# Side-chain swaps in a nanobody against a polyketide cyclase

The target is a polyketide cyclase from Actinomycetes.

Target sequence: MDPAVRAAIDAANKNDIAAFLGCFTEDGVVDDWGREFRGAKRIAEWSDNEFIGKQVSLDVTDVEERDGEIVVTAQVGGSGFNGPSHFSFRVDGDKVSRMTIRA

Starting nanobody, numbered sequentially along the chain: EVQLVESGGGLVKPGGSLRLSCAASGRTYEIALYAWFRQAPGKEREFVSAIRRFGATHYADSVKGRFTISRDNAKNSLYLQMNSLRAEDTAVYYCAAAEEDSDDFLPEYFDYWGQGTLVTVSS

The predicted pose of the binder on its target:
Amino acid sequence: MDPAVRAAIDAANKNDIAAFLGCFTEDGVVDDWGREFRGAKRIAEWSDNEFIGKQVSLDVTDVEERDGEIVVTAQVGGSGFNGPSHFSFRVDGDKVSRMTIRA
Amino acid sequence: EVQLVESGGGLVKPGGSLRLSCAASGRTYEIALYAWFRQAPGKEREFVSAIRRFGATHYADSVKGRFTISRDNAKNSLYLQMNSLRAEDTAVYYCAAAEEDSDDFLPEYFDYWGQGTLVTVSS
Repeated sequence: MDPAVRAAIDAANKNDIAAFLGCFTEDGVVDDWGREFRGAKRIAEWSDNEFIGKQVSLDVTDVEERDGEIVVTAQVGGSGFNGPSHFSFRVDGDKVSRMTIRA
Repeated sequence: EVQLVESGGGLVKPGGSLRLSCAASGRTYEIALYAWFRQAPGKEREFVSAIRRFGATHYADSVKGRFTISRDNAKNSLYLQMNSLRAEDTAVYYCAAAEEDSDDFLPEYFDYWGQGTLVTVSS
């Protein structure tokens, strides 16, 4: 697994918002089922309210590369949804430029 | 497809409590957003509460602090706990689901709807 992607997943599983934000490029984007959050401030607000703040856990079951993206399939746990989701990552250098979440 | 069936409506006195349930079936793994709406006679359907895929919750101002939305993922069920009920809460309550998430909780953004359950708050 790409080190940038592993770092982001590990930070989320540690519920470490500072480490998670540090994994993204300055203008990085999270696309959560069609809702986009661009930049550190917007990603932090989203994560605090809807992702790390909900203490999600990501149990990775598959990793593959498609169309220049790394697609991680994870069993998601936490207080909300409990089931699989696909987390697609675009990497720029050693950081994530985009993370897209879908079923 | 996803099917939604509400239950738990009924007659209750002002200040009372009621818990609504919504059973979801079908391709529920595709749903990003669940919500409750309500419609009083002669009025348009209005947003009550929503819960996002990872558990974030939202409430209309008129129900904040009185209503609680929740999910039971194992049962594919959505709940609305309604406390401190008022006459103006009288309405048909609808469960709704959307395959795409949004920041606006407008009825046209929801793909699936239940048939509704009547809540009457009266002395």

All structures and binding effects here come from a model that predicts and scores interfaces; none is measured.

## Step 1

What does Gly55Glu/Ser102Thr, in CDR2 and CDR3, do to the starting nanobody?

Prediction: It comes out ahead and becomes the reference, the running best on which further swaps are made. Before and after, position 55 only grazes target Lys54, and 102 target Arg35. Binder Arg53 trades a hydrogen bond to the backbone of target Phe81 for one to that of Asn82, while binder Asn73 loses its bond to target Gly80. These shifts do not clearly explain the gain.

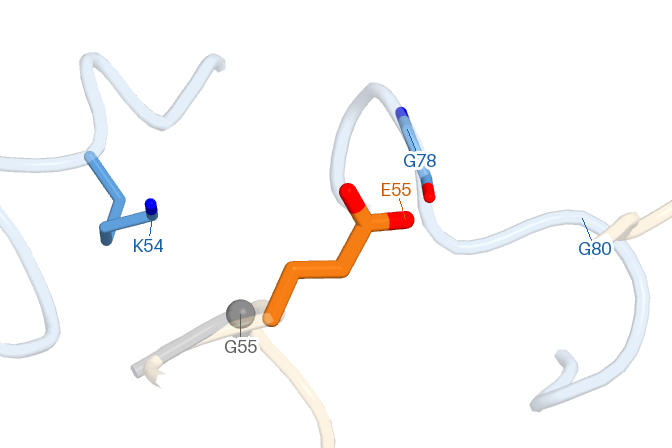
Gly55Glu near target Lys54 and Gly80, with the old residue gray, the new one orange and the target's residues blue. Dashes in these pictures mark polar contacts in a single prediction; the text follows the consensus of the predictions, so the two can differ.

## Step 2

How does Thr28Leu/Glu30Met in CDR1 fare?

Prediction: It is far inferior by the score, and the model cannot place it reliably. Binder Thr28 hydrogen-bonds to the backbone of target Phe81 in the reference, while Glu30 merely brushes target Trp33 and Ala103. Leucine lacks threonine's hydroxyl, which may matter, but the two swaps are not separated.

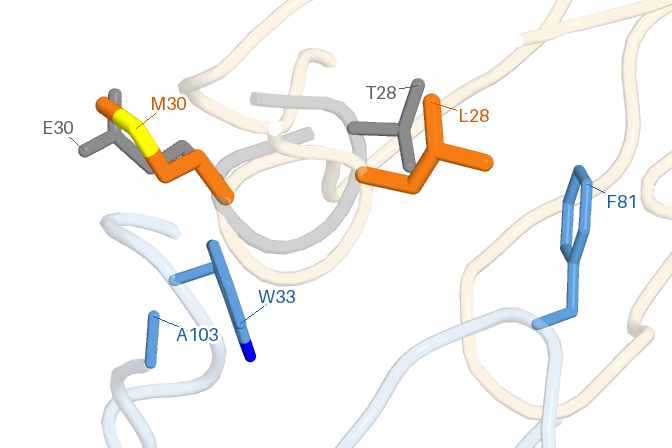
Thr28Leu/Glu30Met with target Trp33, Phe81 and Ala103.

## Step 3

What follows from Ala32Glu/Arg53Tyr, in CDR1 and CDR2?

Prediction: The variant is predicted to bind far worse. Both original residues rest against target Trp33, and binder Arg53 also hydrogen-bonds to target Asn82 and Ser85. No dependable structure emerges, so we can only infer that a charge crowded against the tryptophan, or the altered bonding at 53, is costly.

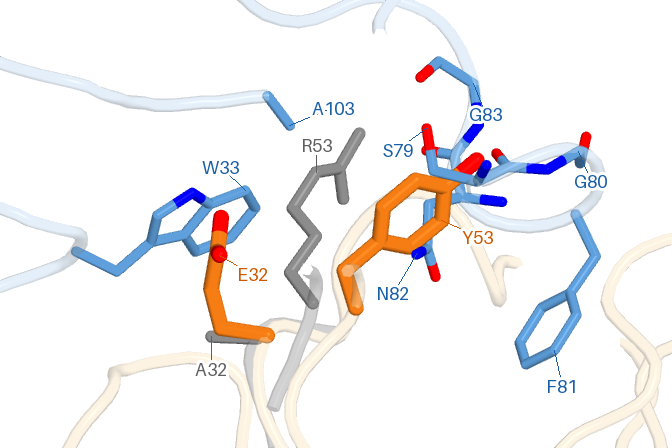
Ala32Glu/Arg53Tyr laid onto the reference pose, near target Trp33, Phe81 and Asn82.

## Step 4

What happens with Ala56Glu alone, in CDR2?

Prediction: It falls far behind, with no convincing binding mode. Binder Ala56 sits against target Glu50. A glutamate would bring extra bulk and a like charge to that spot, so crowding and repulsion are both plausible causes.

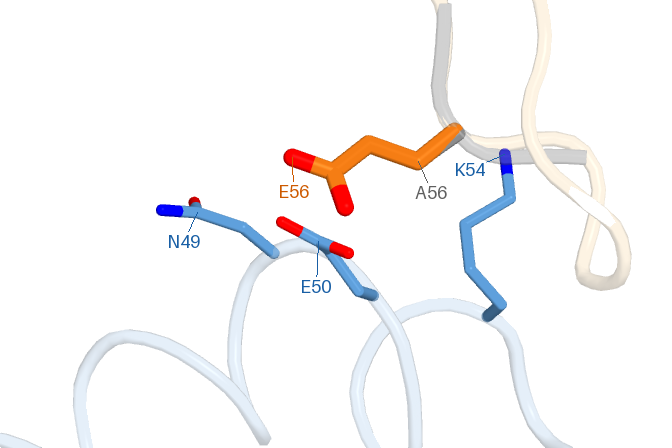
Ala56Glu laid onto the reference pose, beside target Asn49, Glu50 and Lys54.

## Step 5

How does Arg53Asn/Asp103Gln, in CDR2 and CDR3, compare with the reference?

Prediction: By the score it is much inferior, and its placement is uncertain. Binder Arg53 reaches target Trp33, Asn82 and Ser85, while binder Asp103 forms a salt bridge with target Arg35. Asparagine has less reach and glutamine has no charge; either loss could contribute.

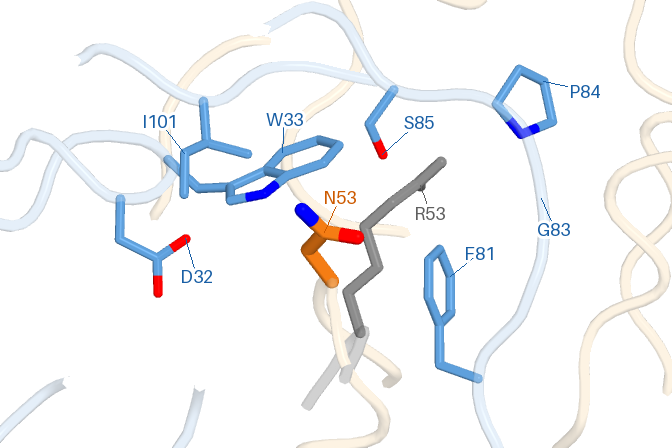
Arg53Asn among target Trp33, Phe81 and Ser85.

## Step 6

What is the effect of Glu99Lys/Asp101Ser in CDR3?

Prediction: This pair is predicted to bind better and becomes the reference. Position 99 skims target Trp33 with either charge. Binder Ser101 keeps the backbone hydrogen bond to target Trp33 and the packing against Trp33 and Arg35. It gives up aspartate's salt bridge to Arg35, but also removes a negative charge near target Asp32 and Glu50. That relief may outweigh the lost bridge, although Lys99 could share the credit.

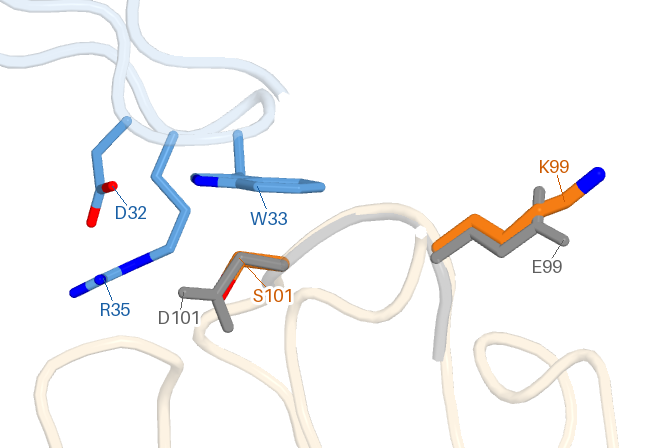
Glu99Lys/Asp101Ser with target Asp32, Trp33 and Arg35.

## Step 7

Where does Phe54Glu/Ser101Trp, in CDR2 and CDR3, land?

Prediction: It lands far behind, without a trustworthy complex. Binder Phe54 nestles among target Phe51, Val56, Val76 and Ile101, a hydrophobic pocket that should suit a carboxylate poorly. Tryptophan at binder position 101 may also obstruct the backbone's approach to target Trp33.

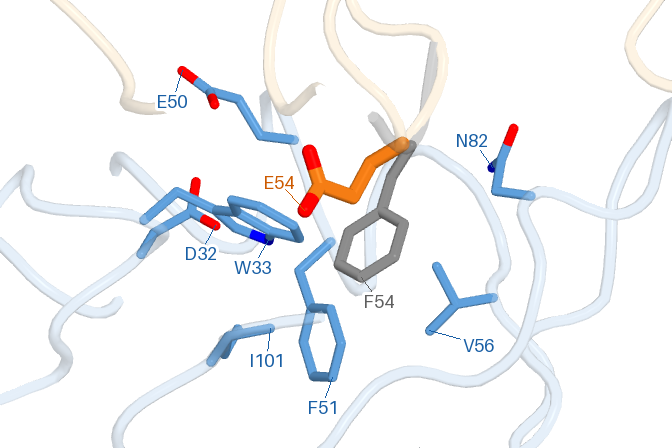
Phe54Glu laid onto the reference pose, among target Phe51, Val56 and Ile101.

## Step 8

What does Ser101Asn do by itself?

Prediction: The score is about level, so the reference keeps serine. Asparagine retains the contacts with target Trp33 and Arg35 and adds hydrogen bonds to the backbone and side chain of target Asp32. Binder Thr28 also gains one to the backbone of target Phe81. The new bonds may only repay the cost of taking polar groups out of water.

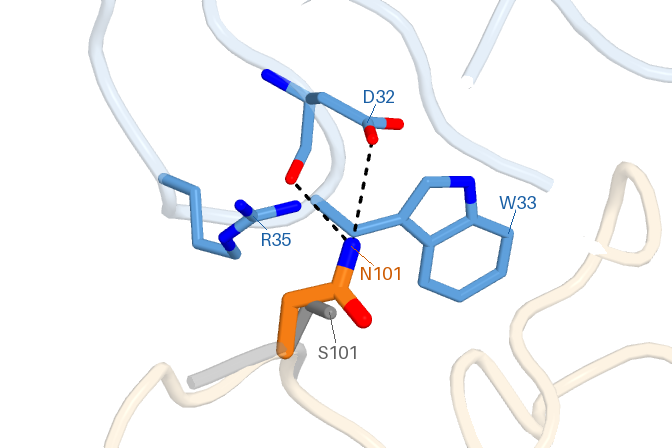
Ser101Asn beside target Asp32, Trp33 and Arg35.

## Step 9

How does the design respond to Ala32Lys/Phe54Leu, in CDR1 and CDR2?

Prediction: It is predicted to bind much worse, and no reliable arrangement is found. Lysine puts a long, charged chain where binder Ala32 meets target Trp33. Leucine stays hydrophobic but may fill the pocket around target Phe51 less fully than an aromatic ring. Neither swap can be blamed alone.

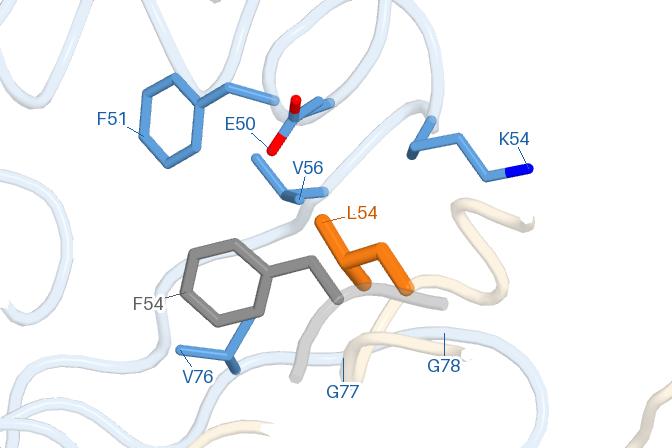
Phe54Leu laid onto the reference pose, near target Phe51, Val56 and Val76.

## Step 10

What comes of Arg52Tyr/Ser101Asn, in CDR2 and CDR3?

Prediction: The pair is far inferior by the score and has no settled placement. Binder Arg52 forms a salt bridge with target Glu50 and lies against target Arg35 despite their like charges. Since Ser101Asn alone is neutral on this same reference, Arg52Tyr is the likely cause, perhaps through loss of that bridge.

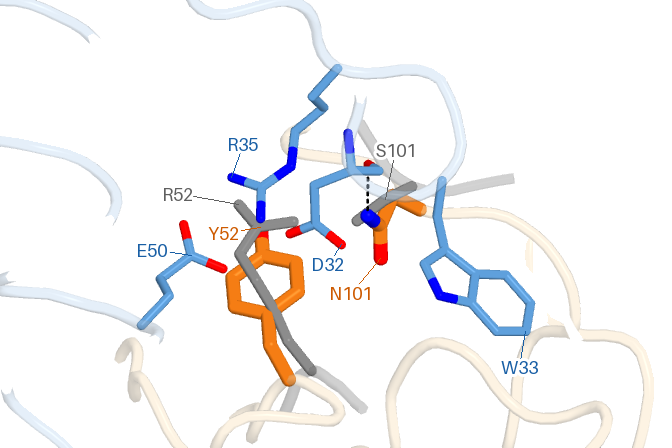
Arg52Tyr/Ser101Asn with target Trp33, Arg35 and Glu50.

## Step 11

How does Arg53Phe/Lys99Glu, in CDR2 and CDR3, perform?

Prediction: It comes out about even and is not carried forward. Binder Phe53 still leans on target Trp33 but no longer on Asn82, and position 99 remains peripheral. Binder Asp103 loses its packing against target Arg35. Arginine at 53 therefore seems replaceable if the Trp33 contact survives, though the two swaps could be offsetting each other.

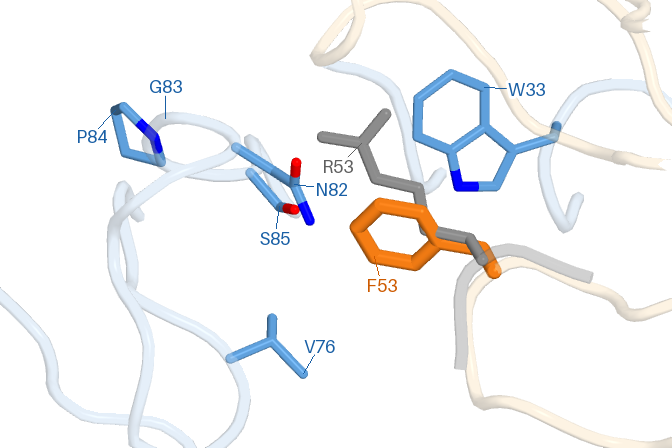
Arg53Phe near target Trp33, Asn82 and Ser85.

## Step 12

What does Ser101Gly change in CDR3?

Prediction: The variant is predicted to bind far better and becomes the reference. Glycine gives up serine's packing against target Trp33 and Arg35 but preserves the backbone hydrogen bond to Trp33. In CDR1, binder Tyr34 now meets target Phe81. Glycine's small size and backbone freedom may let the nanobody settle more snugly.

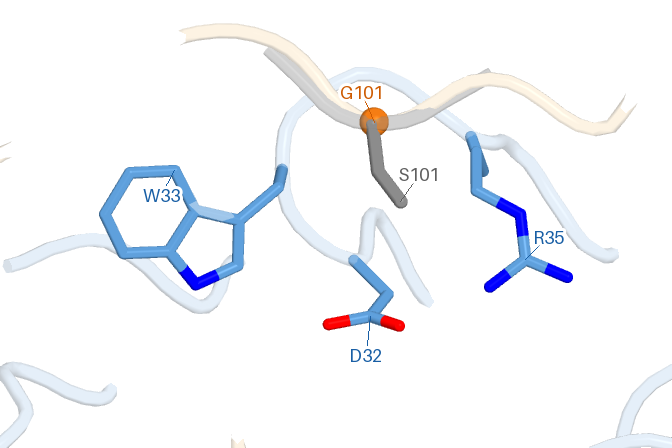
Ser101Gly beside target Asp32, Trp33 and Arg35.

## Step 13

What about Thr102Tyr, the next position along?

Prediction: It is inferior by the score, so threonine stays. Both side chains make only glancing contact with target Arg35, and the backbone of binder Gly101 even gains a hydrogen bond to that arginine. The contacts do not account for the decline.

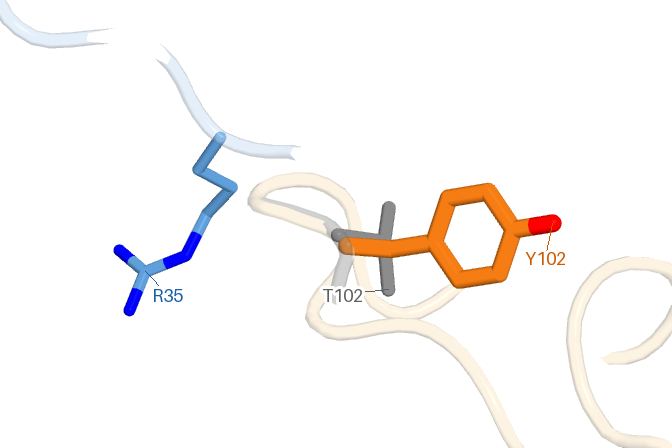
Thr102Tyr next to target Arg35.

## Step 14

How does Thr28Leu/Gly101Trp, in CDR1 and CDR3, turn out?

Prediction: It trails far behind, with no credible docked structure. Binder Thr28 only brushes target Phe81 in this reference, whereas Gly101 pairs its backbone with that of target Trp33. A bulky ring could disrupt the pairing, but leucine at 28 also appears in the setback of step 2, so both remain suspects.

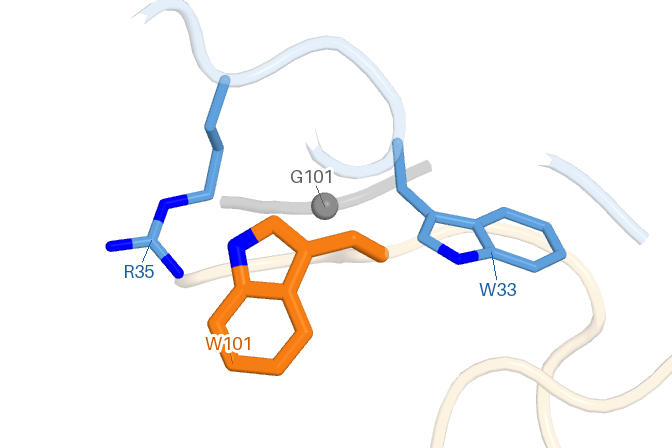
Gly101Trp with target Trp33 and Arg35.

## Step 15

What results from Arg53Gly/Gly101Asn, in CDR2 and CDR3?

Prediction: The design is predicted to bind far worse, and its position on the target is unresolved. Glycine at 53 removes the side chain that covers target Trp33 and Asn82. Asparagine at 101 probably costs something too, since it only matches serine, which glycine far surpasses.

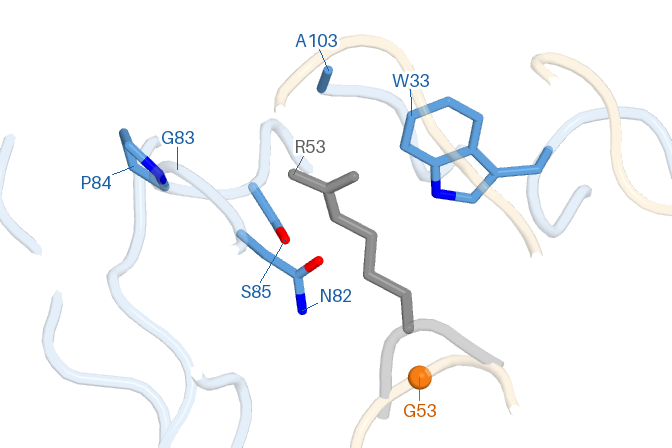
Arg53Gly laid onto the reference pose, near target Trp33, Asn82 and Ser85.

## Step 16

How does Arg52Gly/Glu55Gly in CDR2 compare?

Prediction: It is much inferior by the score and yields no dependable complex. Glycine cannot replace the salt bridge from binder Arg52 to target Glu50, or its packing against target Arg35. Binder Glu55 hardly reaches target Lys54, and the starting design forms an interface with glycine there, so losing Arg52 is the likelier cause.

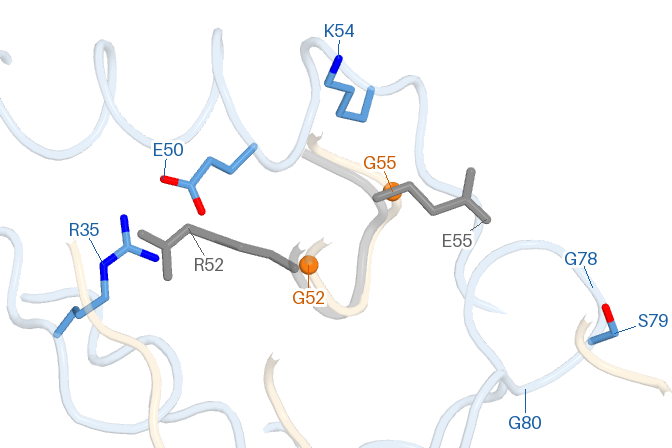
Arg52Gly/Glu55Gly with target Arg35, Glu50 and Lys54.

## What this target wants from a binder

The best design overall comes from step 12 and carries Gly55Glu/Glu99Lys/Asp101Gly/Ser102Thr. It is predicted to bind far better than the start, with a confidently modelled interface.

Final nanobody: EVQLVESGGGLVKPGGSLRLSCAASGRTYEIALYAWFRQAPGKEREFVSAIRRFEATHYADSVKGRFTISRDNAKNSLYLQMNSLRAEDTAVYYCAAAKEGTDDFLPEYFDYWGQGTLVTVSS

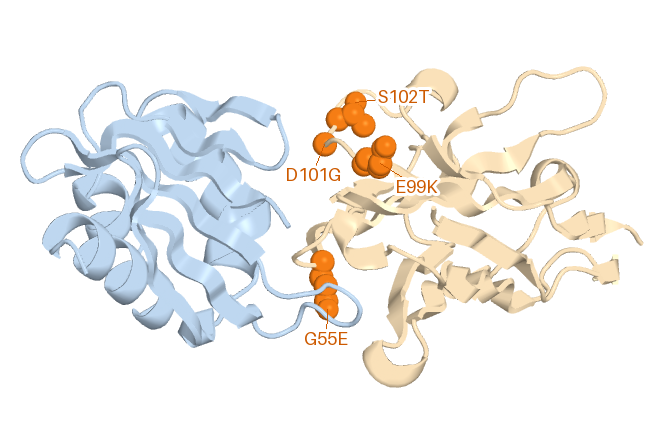
The final complex, with the target pale blue, the binder pale orange and the side chains that differ from the start as orange spheres.

In CDR2, the predictions favor an aromatic Phe54 in the pocket of target Phe51, Val56, Val76 and Ile101, with a positive Arg52 and a small, neutral Ala56 at target Glu50. Around target Trp33 they favor a compact binder Ala32, a side chain at 53 able to lie against the ring (arginine, or possibly phenylalanine), and above all glycine at 101, bonding through its backbone. Binder Asp103 supplies a negative partner for target Arg35, while binder Tyr34 and framework residues Arg71, Asn76 and Leu78 surround target Phe81.

The predictions argue directly against glutamate at binder position 56 and tyrosine at 102. Less certainly, because the evidence comes from paired swaps, they discourage replacing Arg52, Phe54 or Asp103, putting large charged residues at 32, trimming 53 to a small residue, and placing leucine at 28 or tryptophan at 101.